# Shaping a minibinder against a nucleotidyltransferase

The starting design is a 93-residue helical minibinder that lays its first helix across a nucleotidyltransferase from Ignavibacteriota.

Target: MAEIPDNVKNIIEKLISKLEINQIRIDKAILFGSYAEGKYDEWSDIDLALVSKDFSGSRFYDNLKVLDAALDIDSGISPMTYLPDDFTPDNLFVRDILRKGIQIR

Starting design: HLTEEEEKKQEEELFDEFRMRINVKVKMRAMALIRELKENGGSEEELKELIERIEEAEEKVEKLLEDFPQNEEITIENLDKLEERIKKILRAI

A model of the two together, with the target as the first chain:
Amino acid sequence: MAEIPDNVKNIIEKLISKLEINQIRIDKAILFGSYAEGKYDEWSDIDLALVSKDFSGSRFYDNLKVLDAALDIDSGISPMTYLPDDFTPDNLFVRDILRKGIQIR
Amino acid sequence: HLTEEEEKKQEEELFDEFRMRINVKVKMRAMALIRELKENGGSEEELKELIERIEEAEEKVEKLLEDFPQNEEITIENLDKLEERIKKILRAI
């Protein structure tokens, strides 16, 4: 089992809950970056990929909506939003997330 | 094996994803700083000064993003190094 700080898990779950209350069902939530690779310190962002069929498909709008929700929970959250069809290994960034990330949901 | 054209397209997509991720981090940092100032009773003058510092940092970050693909190979490793430089800029606001 990956060693993720309990407070980071709690922060992510709070964000997912807030998004789902607002009618955005989260199909996948994957932690990536320094926390997923065990290279984190007190200044590290919580890099989080969020996949939802309920996102609008405008990544500008979807990212901003999630950022607004995240600000109320923890300013260290750095979310990236995806429709399921866009979260595939054809994209090198997504491929890296899929290889190195830790799936929370 | 990918063709040279397919490799360039993948590199462009990788950098575009990176740029989007950096823009998310910049916006979150700015929003968090502005919120913190307002919650601590910051004046209109202090807010204007903070916005100026944020704009200066945004310009530095944009310059780094513009210069990177002209000077460096677009790889995960090089992007990680660039991200660390950008985080220092954001931390220093």

Along helix 1, the binder meets nonpolar target residues, including L67, L71, M80 and F93, and charged ones, including D45, D47 and R59. Helix 3 touches the target's W43 and D96. Every structure and binding outcome here comes from computation, not experiment.

## Variant 1

Problem: What does L2P+E45G+E49R do to the starting design?

Solution: It is predicted to be harmless, but brings no gain. These loop and helix 2 positions have no steady target contact before or after, so the starting design remains the current lead.

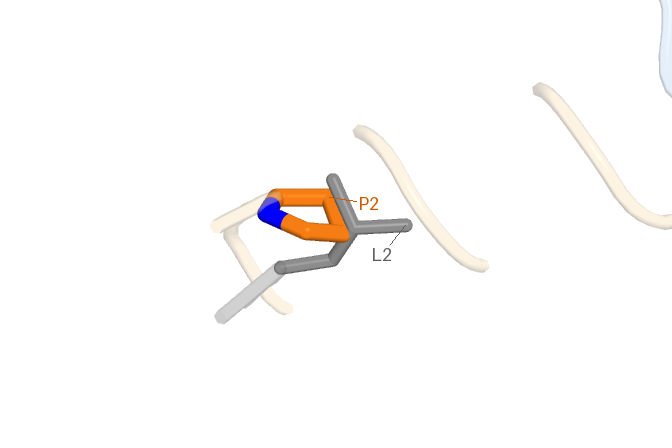
L2P, with no target residue near enough to draw; close-ups show old side chains gray, new ones orange and target residues blue. These views use one predicted model apiece and draw its polar contacts as dashes; the description keeps to bonds found in a majority of the models.

## Variant 2

Problem: How does V24N+E72T+D80E fare?

Solution: It is a better predicted binder and becomes the current lead. On helix 1, N24 keeps valine's packing against target N63 and L67, while its amide hydrogen-bonds to the target's P79 backbone. Binder R21 also gains a salt bridge to target D47. Loop position 72 stays out of contact, and E80 on helix 3 approaches the like-charged target E37. N24 is a plausible cause, but no variant isolates it.

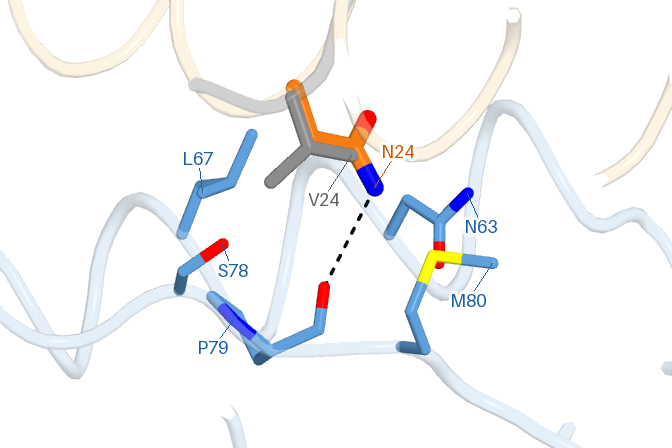
V24N with target N63, L67 and P79.

## Variant 3

Problem: Does Q10M+L14F+I76M change predicted affinity?

Solution: Hardly, so it is set aside. M10 still packs against target L92 but loses glutamine's hydrogen bond to the target's D90 backbone. F14 covers target L92 and F93 as leucine did, M76 only grazes target D96, and binder R21 loses contact with target F93.

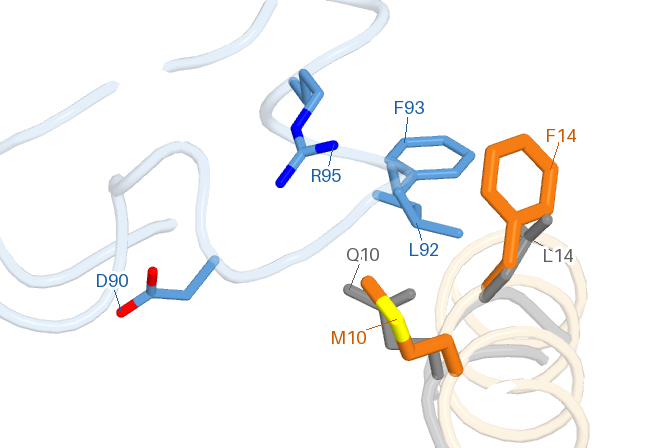
L14F and Q10M with target D90, L92 and F93.

## Variant 4

Problem: What follows from R21I+N24Y+I76N?

Solution: Predicted affinity is far lower. I21 loses arginine's contacts with target F32 and D47, Y24 trades the backbone hydrogen bond for broader packing, and N76 leaves target D96. Binder L14 and M20 also lose packing, so the bulky tyrosine may shift the helix, though the blame cannot be divided.

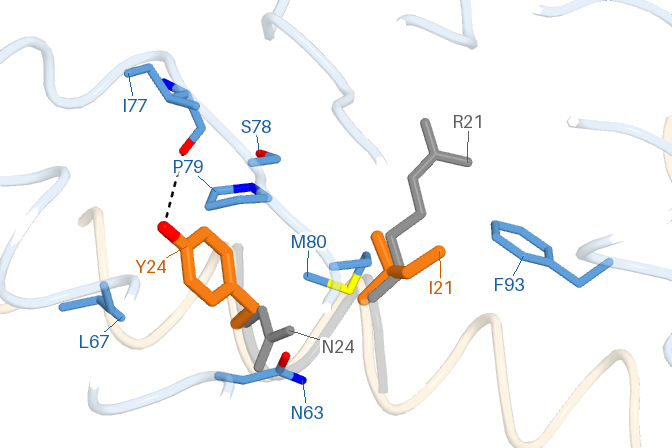
N24Y and R21I with target N63, L67, P79, M80 and F93.

## Variant 5

Problem: What is the effect of E13D on helix 1?

Solution: It is computed to be neutral. Glutamate only brushes target D90, and the shorter aspartate only brushes target N91.

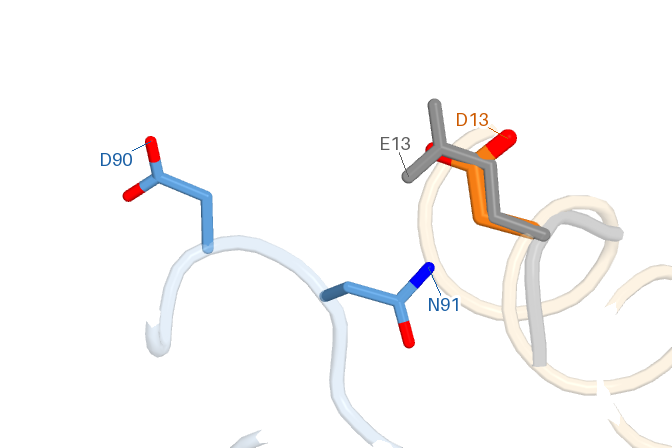
E13D with target D90 and N91.

## Variant 6

Problem: How does Q10K compare with the current lead?

Solution: Predicted affinity is about the same. Lysine preserves both the hydrogen bond to the target's D90 backbone and the packing against target L92. Its charge seems to add little.

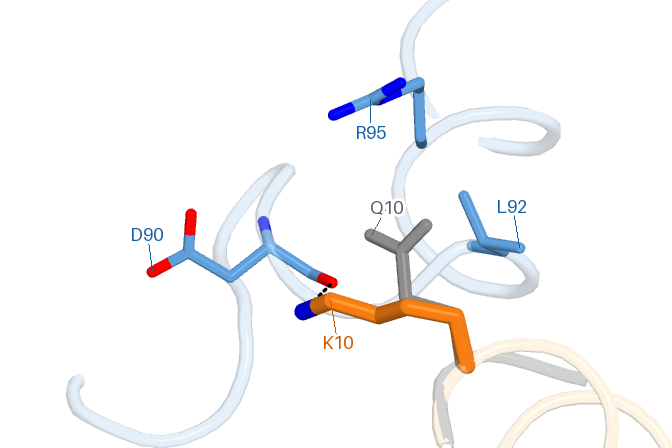
Q10K with target D90, L92 and R95.

## Variant 7

Problem: What happens with R21M?

Solution: This replacement is predicted to be helpful and joins the current lead. Methionine gives up the salt bridge to target D47 but keeps contact with target F32, M80 and F93. A flexible, uncharged side chain probably suits this nonpolar patch because it avoids the cost of partly burying a charge.

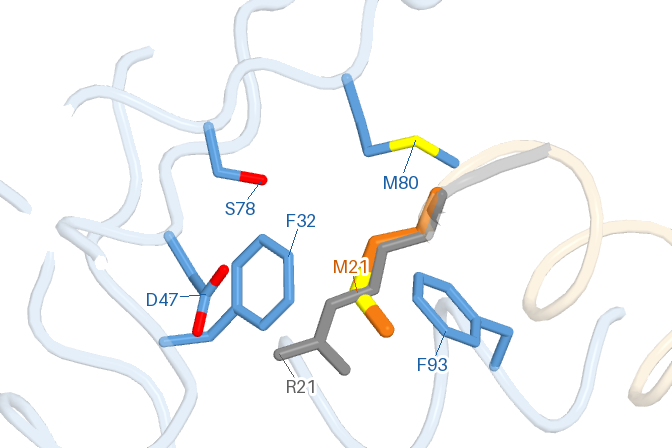
R21M with target F32, D47, M80 and F93.

## Variant 8

Problem: Where does N24M+K27V+I76N leave the design?

Solution: It is a poorer predicted binder. M24 lacks the hydrogen bond to the target's P79 backbone, the shorter V27 no longer reaches target L64, and N76 scarcely meets target D96. Any of these losses could contribute.

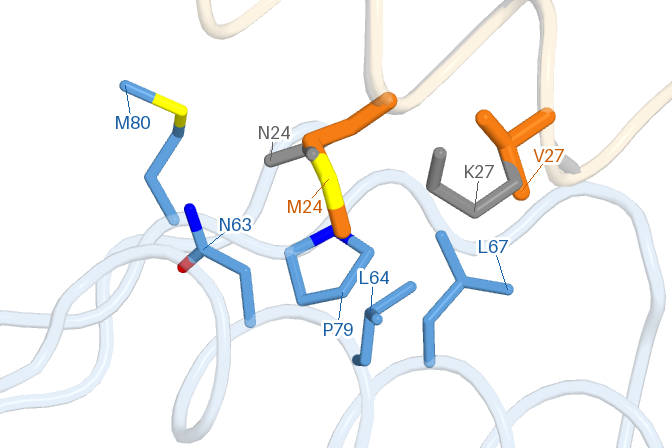
N24M and K27V with target N63, L64, L67 and P79.

## Variant 9

Problem: Does E13T make a difference?

Solution: It is predicted to be harmless, without benefit. Threonine rests against target N91, which glutamate only skimmed, but the closer contact apparently counts for little.

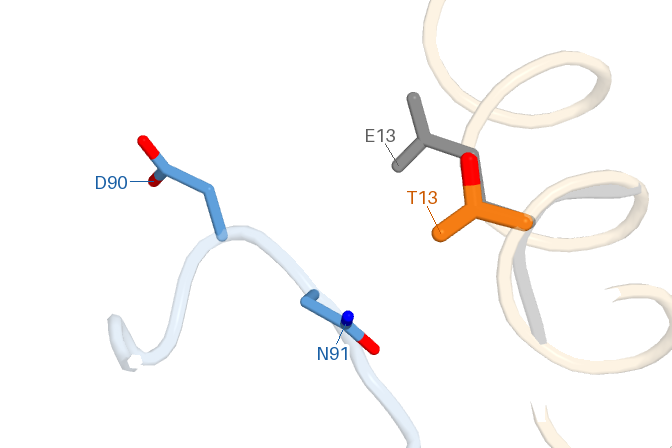
E13T with target D90 and N91.

## Variant 10

Problem: How does the design respond to E17K on helix 1?

Solution: The replacement is computed to be strongly unfavorable. Glutamate forms a salt bridge with target R59 and a hydrogen bond with target Y82. Lysine loses both and sets a positive charge beside that arginine, probably repelling it. Binder N24 also loses its packing against target N63.

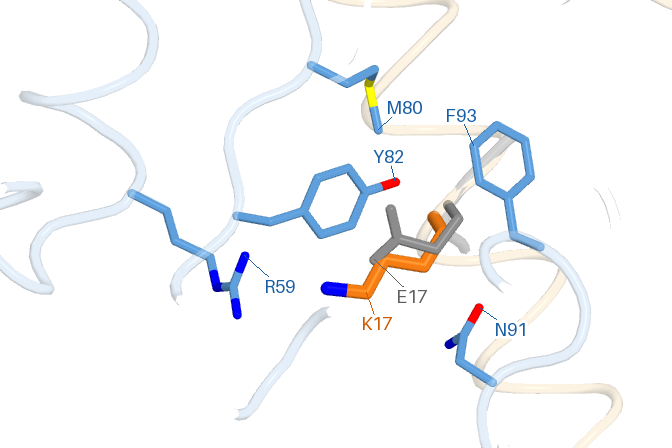
E17K with target R59, Y82, N91 and F93.

## Variant 11

Problem: What does E17R do?

Solution: Predicted affinity is far lower than the current lead's. Arginine keeps the packing against target F93 but loses the bonds to target R59 and Y82. As with lysine, like charges meet, suggesting that packing cannot make up for the mismatch.

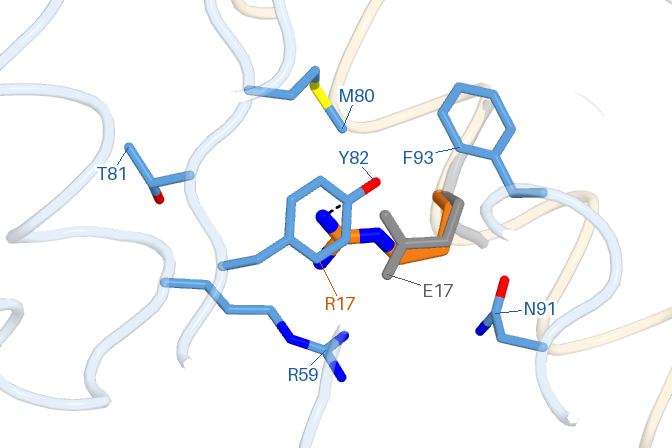
E17R with target R59, Y82 and F93.

## Variant 12

Problem: What comes of E80K on helix 3?

Solution: It is computed to be neutral. Glutamate pairs with target K100 while lying near the target's acidic E37 and D96. Lysine pairs with target E37 instead and faces target K100, so attraction and repulsion probably trade places.

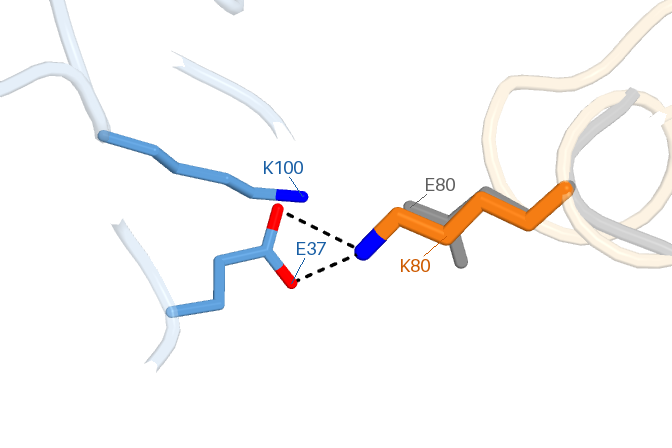
E80K with target E37 and K100.

## Variant 13

Problem: How does E17A+K25V+R91N turn out?

Solution: It is predicted to be very harmful. The binder cannot be placed reliably, so its new contacts are unknown. The replacements remove the side chains that paired with target R59 (binder E17), paired with target D45 and D47 (binder K25), and lay against target W43 (binder R91). Their separate costs are unresolved.

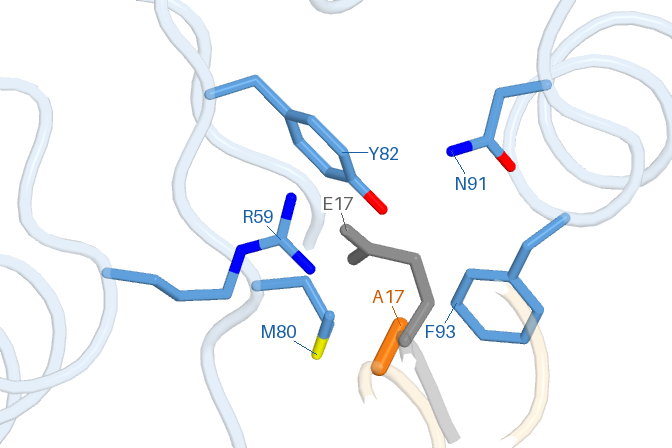
E17A with target R59, Y82 and F93.

## Variant 14

Problem: What does M21Y mean for predicted affinity?

Solution: It stays about level, and methionine is retained. Tyrosine covers the same target residues, F32, M80 and F93, and adds a hydrogen bond to target D47. Uncharged packing seems more valuable here than a bond to that aspartate.

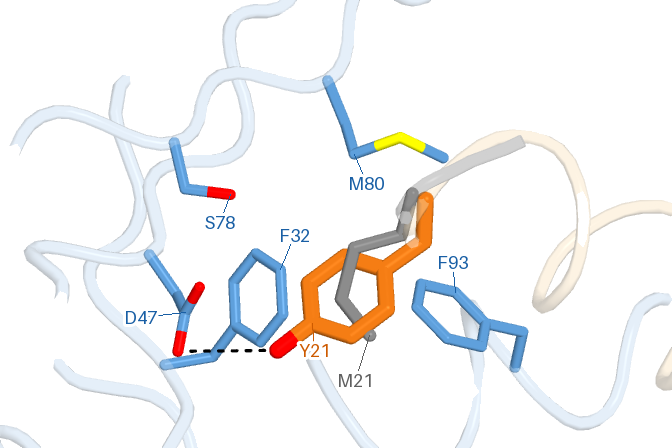
M21Y with target F32, D47, M80 and F93.

## Variant 15

Problem: How does K27Q fare on helix 1?

Solution: It is predicted to be harmless, though no better. Glutamine keeps contact with target L67 and lets go of target L64, suggesting that the latter contact is dispensable.

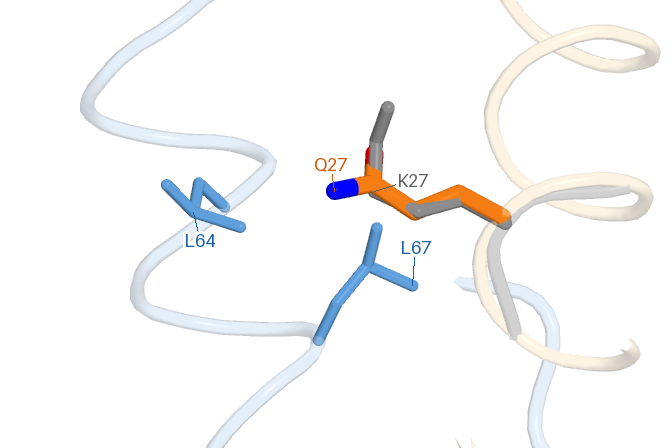
K27Q with target L64 and L67.

## Variant 16

Problem: What is the result of Q10H+E17N+E83G?

Solution: It is computed to be unfavorable. H10 preserves glutamine's contacts, and G83 removes a negative charge near target D47. N17 still hydrogen-bonds to target Y82 but has no salt bridge to target R59. That loss is a likely cause, although glycine could also loosen helix 3.

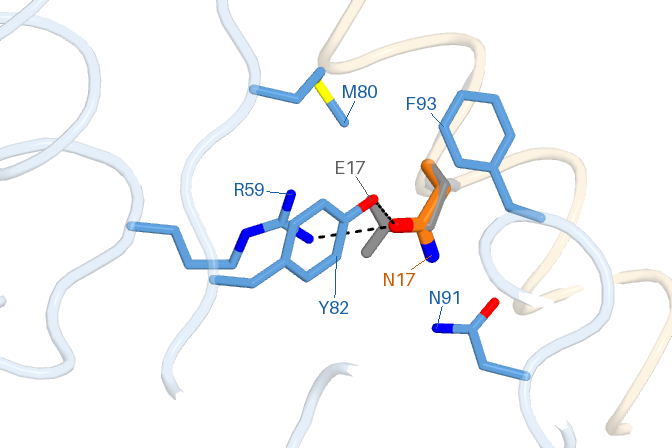
E17N with target R59, Y82 and F93.

## Variant 17

Problem: What does R35K change on helix 1?

Solution: Predicted affinity is essentially unchanged. Lysine keeps the salt bridge to target D72 and the packing against target L71. Arginine's hydrogen bond to that leucine's backbone disappears at little apparent cost.

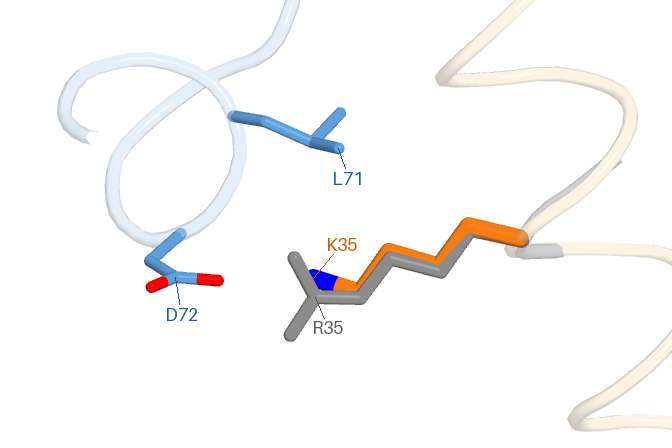
R35K with target L71 and D72.

## What this target wants from a binder

The best design overall carries V24N+E72T+D80E and R21M. It is a far better predicted binder than the start, with a confidently modelled interface.

Final design: HLTEEEEKKQEEELFDEFRMMINNKVKMRAMALIRELKENGGSEEELKELIERIEEAEEKVEKLLEDFPQNTEITIENLEKLEERIKKILRAI

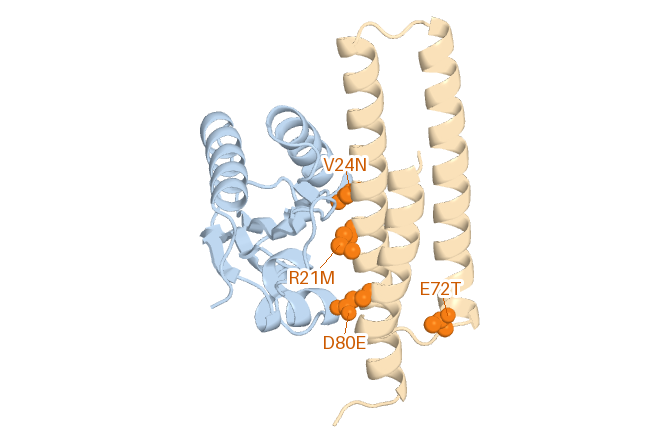
The final complex, with the target pale blue, the binder pale orange and side chains that differ from the start as orange spheres.

The predictions favor an interface carried by binder helix 1. They call for glutamate at position 17, facing target R59 and Y82, and a large uncharged side chain at 21, methionine or tyrosine, against target F32, M80 and F93. Asparagine at 24, bonded to the target's P79 backbone, also looks favorable, though it is tested only in combinations.

Binder L14, M20, M28 and M31 supply the surrounding nonpolar packing, while binder K25 and a positive residue at 35 meet the target's aspartates. Binder positions 10, 13, 27 and 80 tolerate the single replacements tried.

Above all, the predictions argue against a positive charge at binder position 17. Less certainly, because the evidence comes from combined replacements, they disfavor a neutral residue at 17, bulky side chains at 24, asparagine at 76 and the loss of lysine at 25.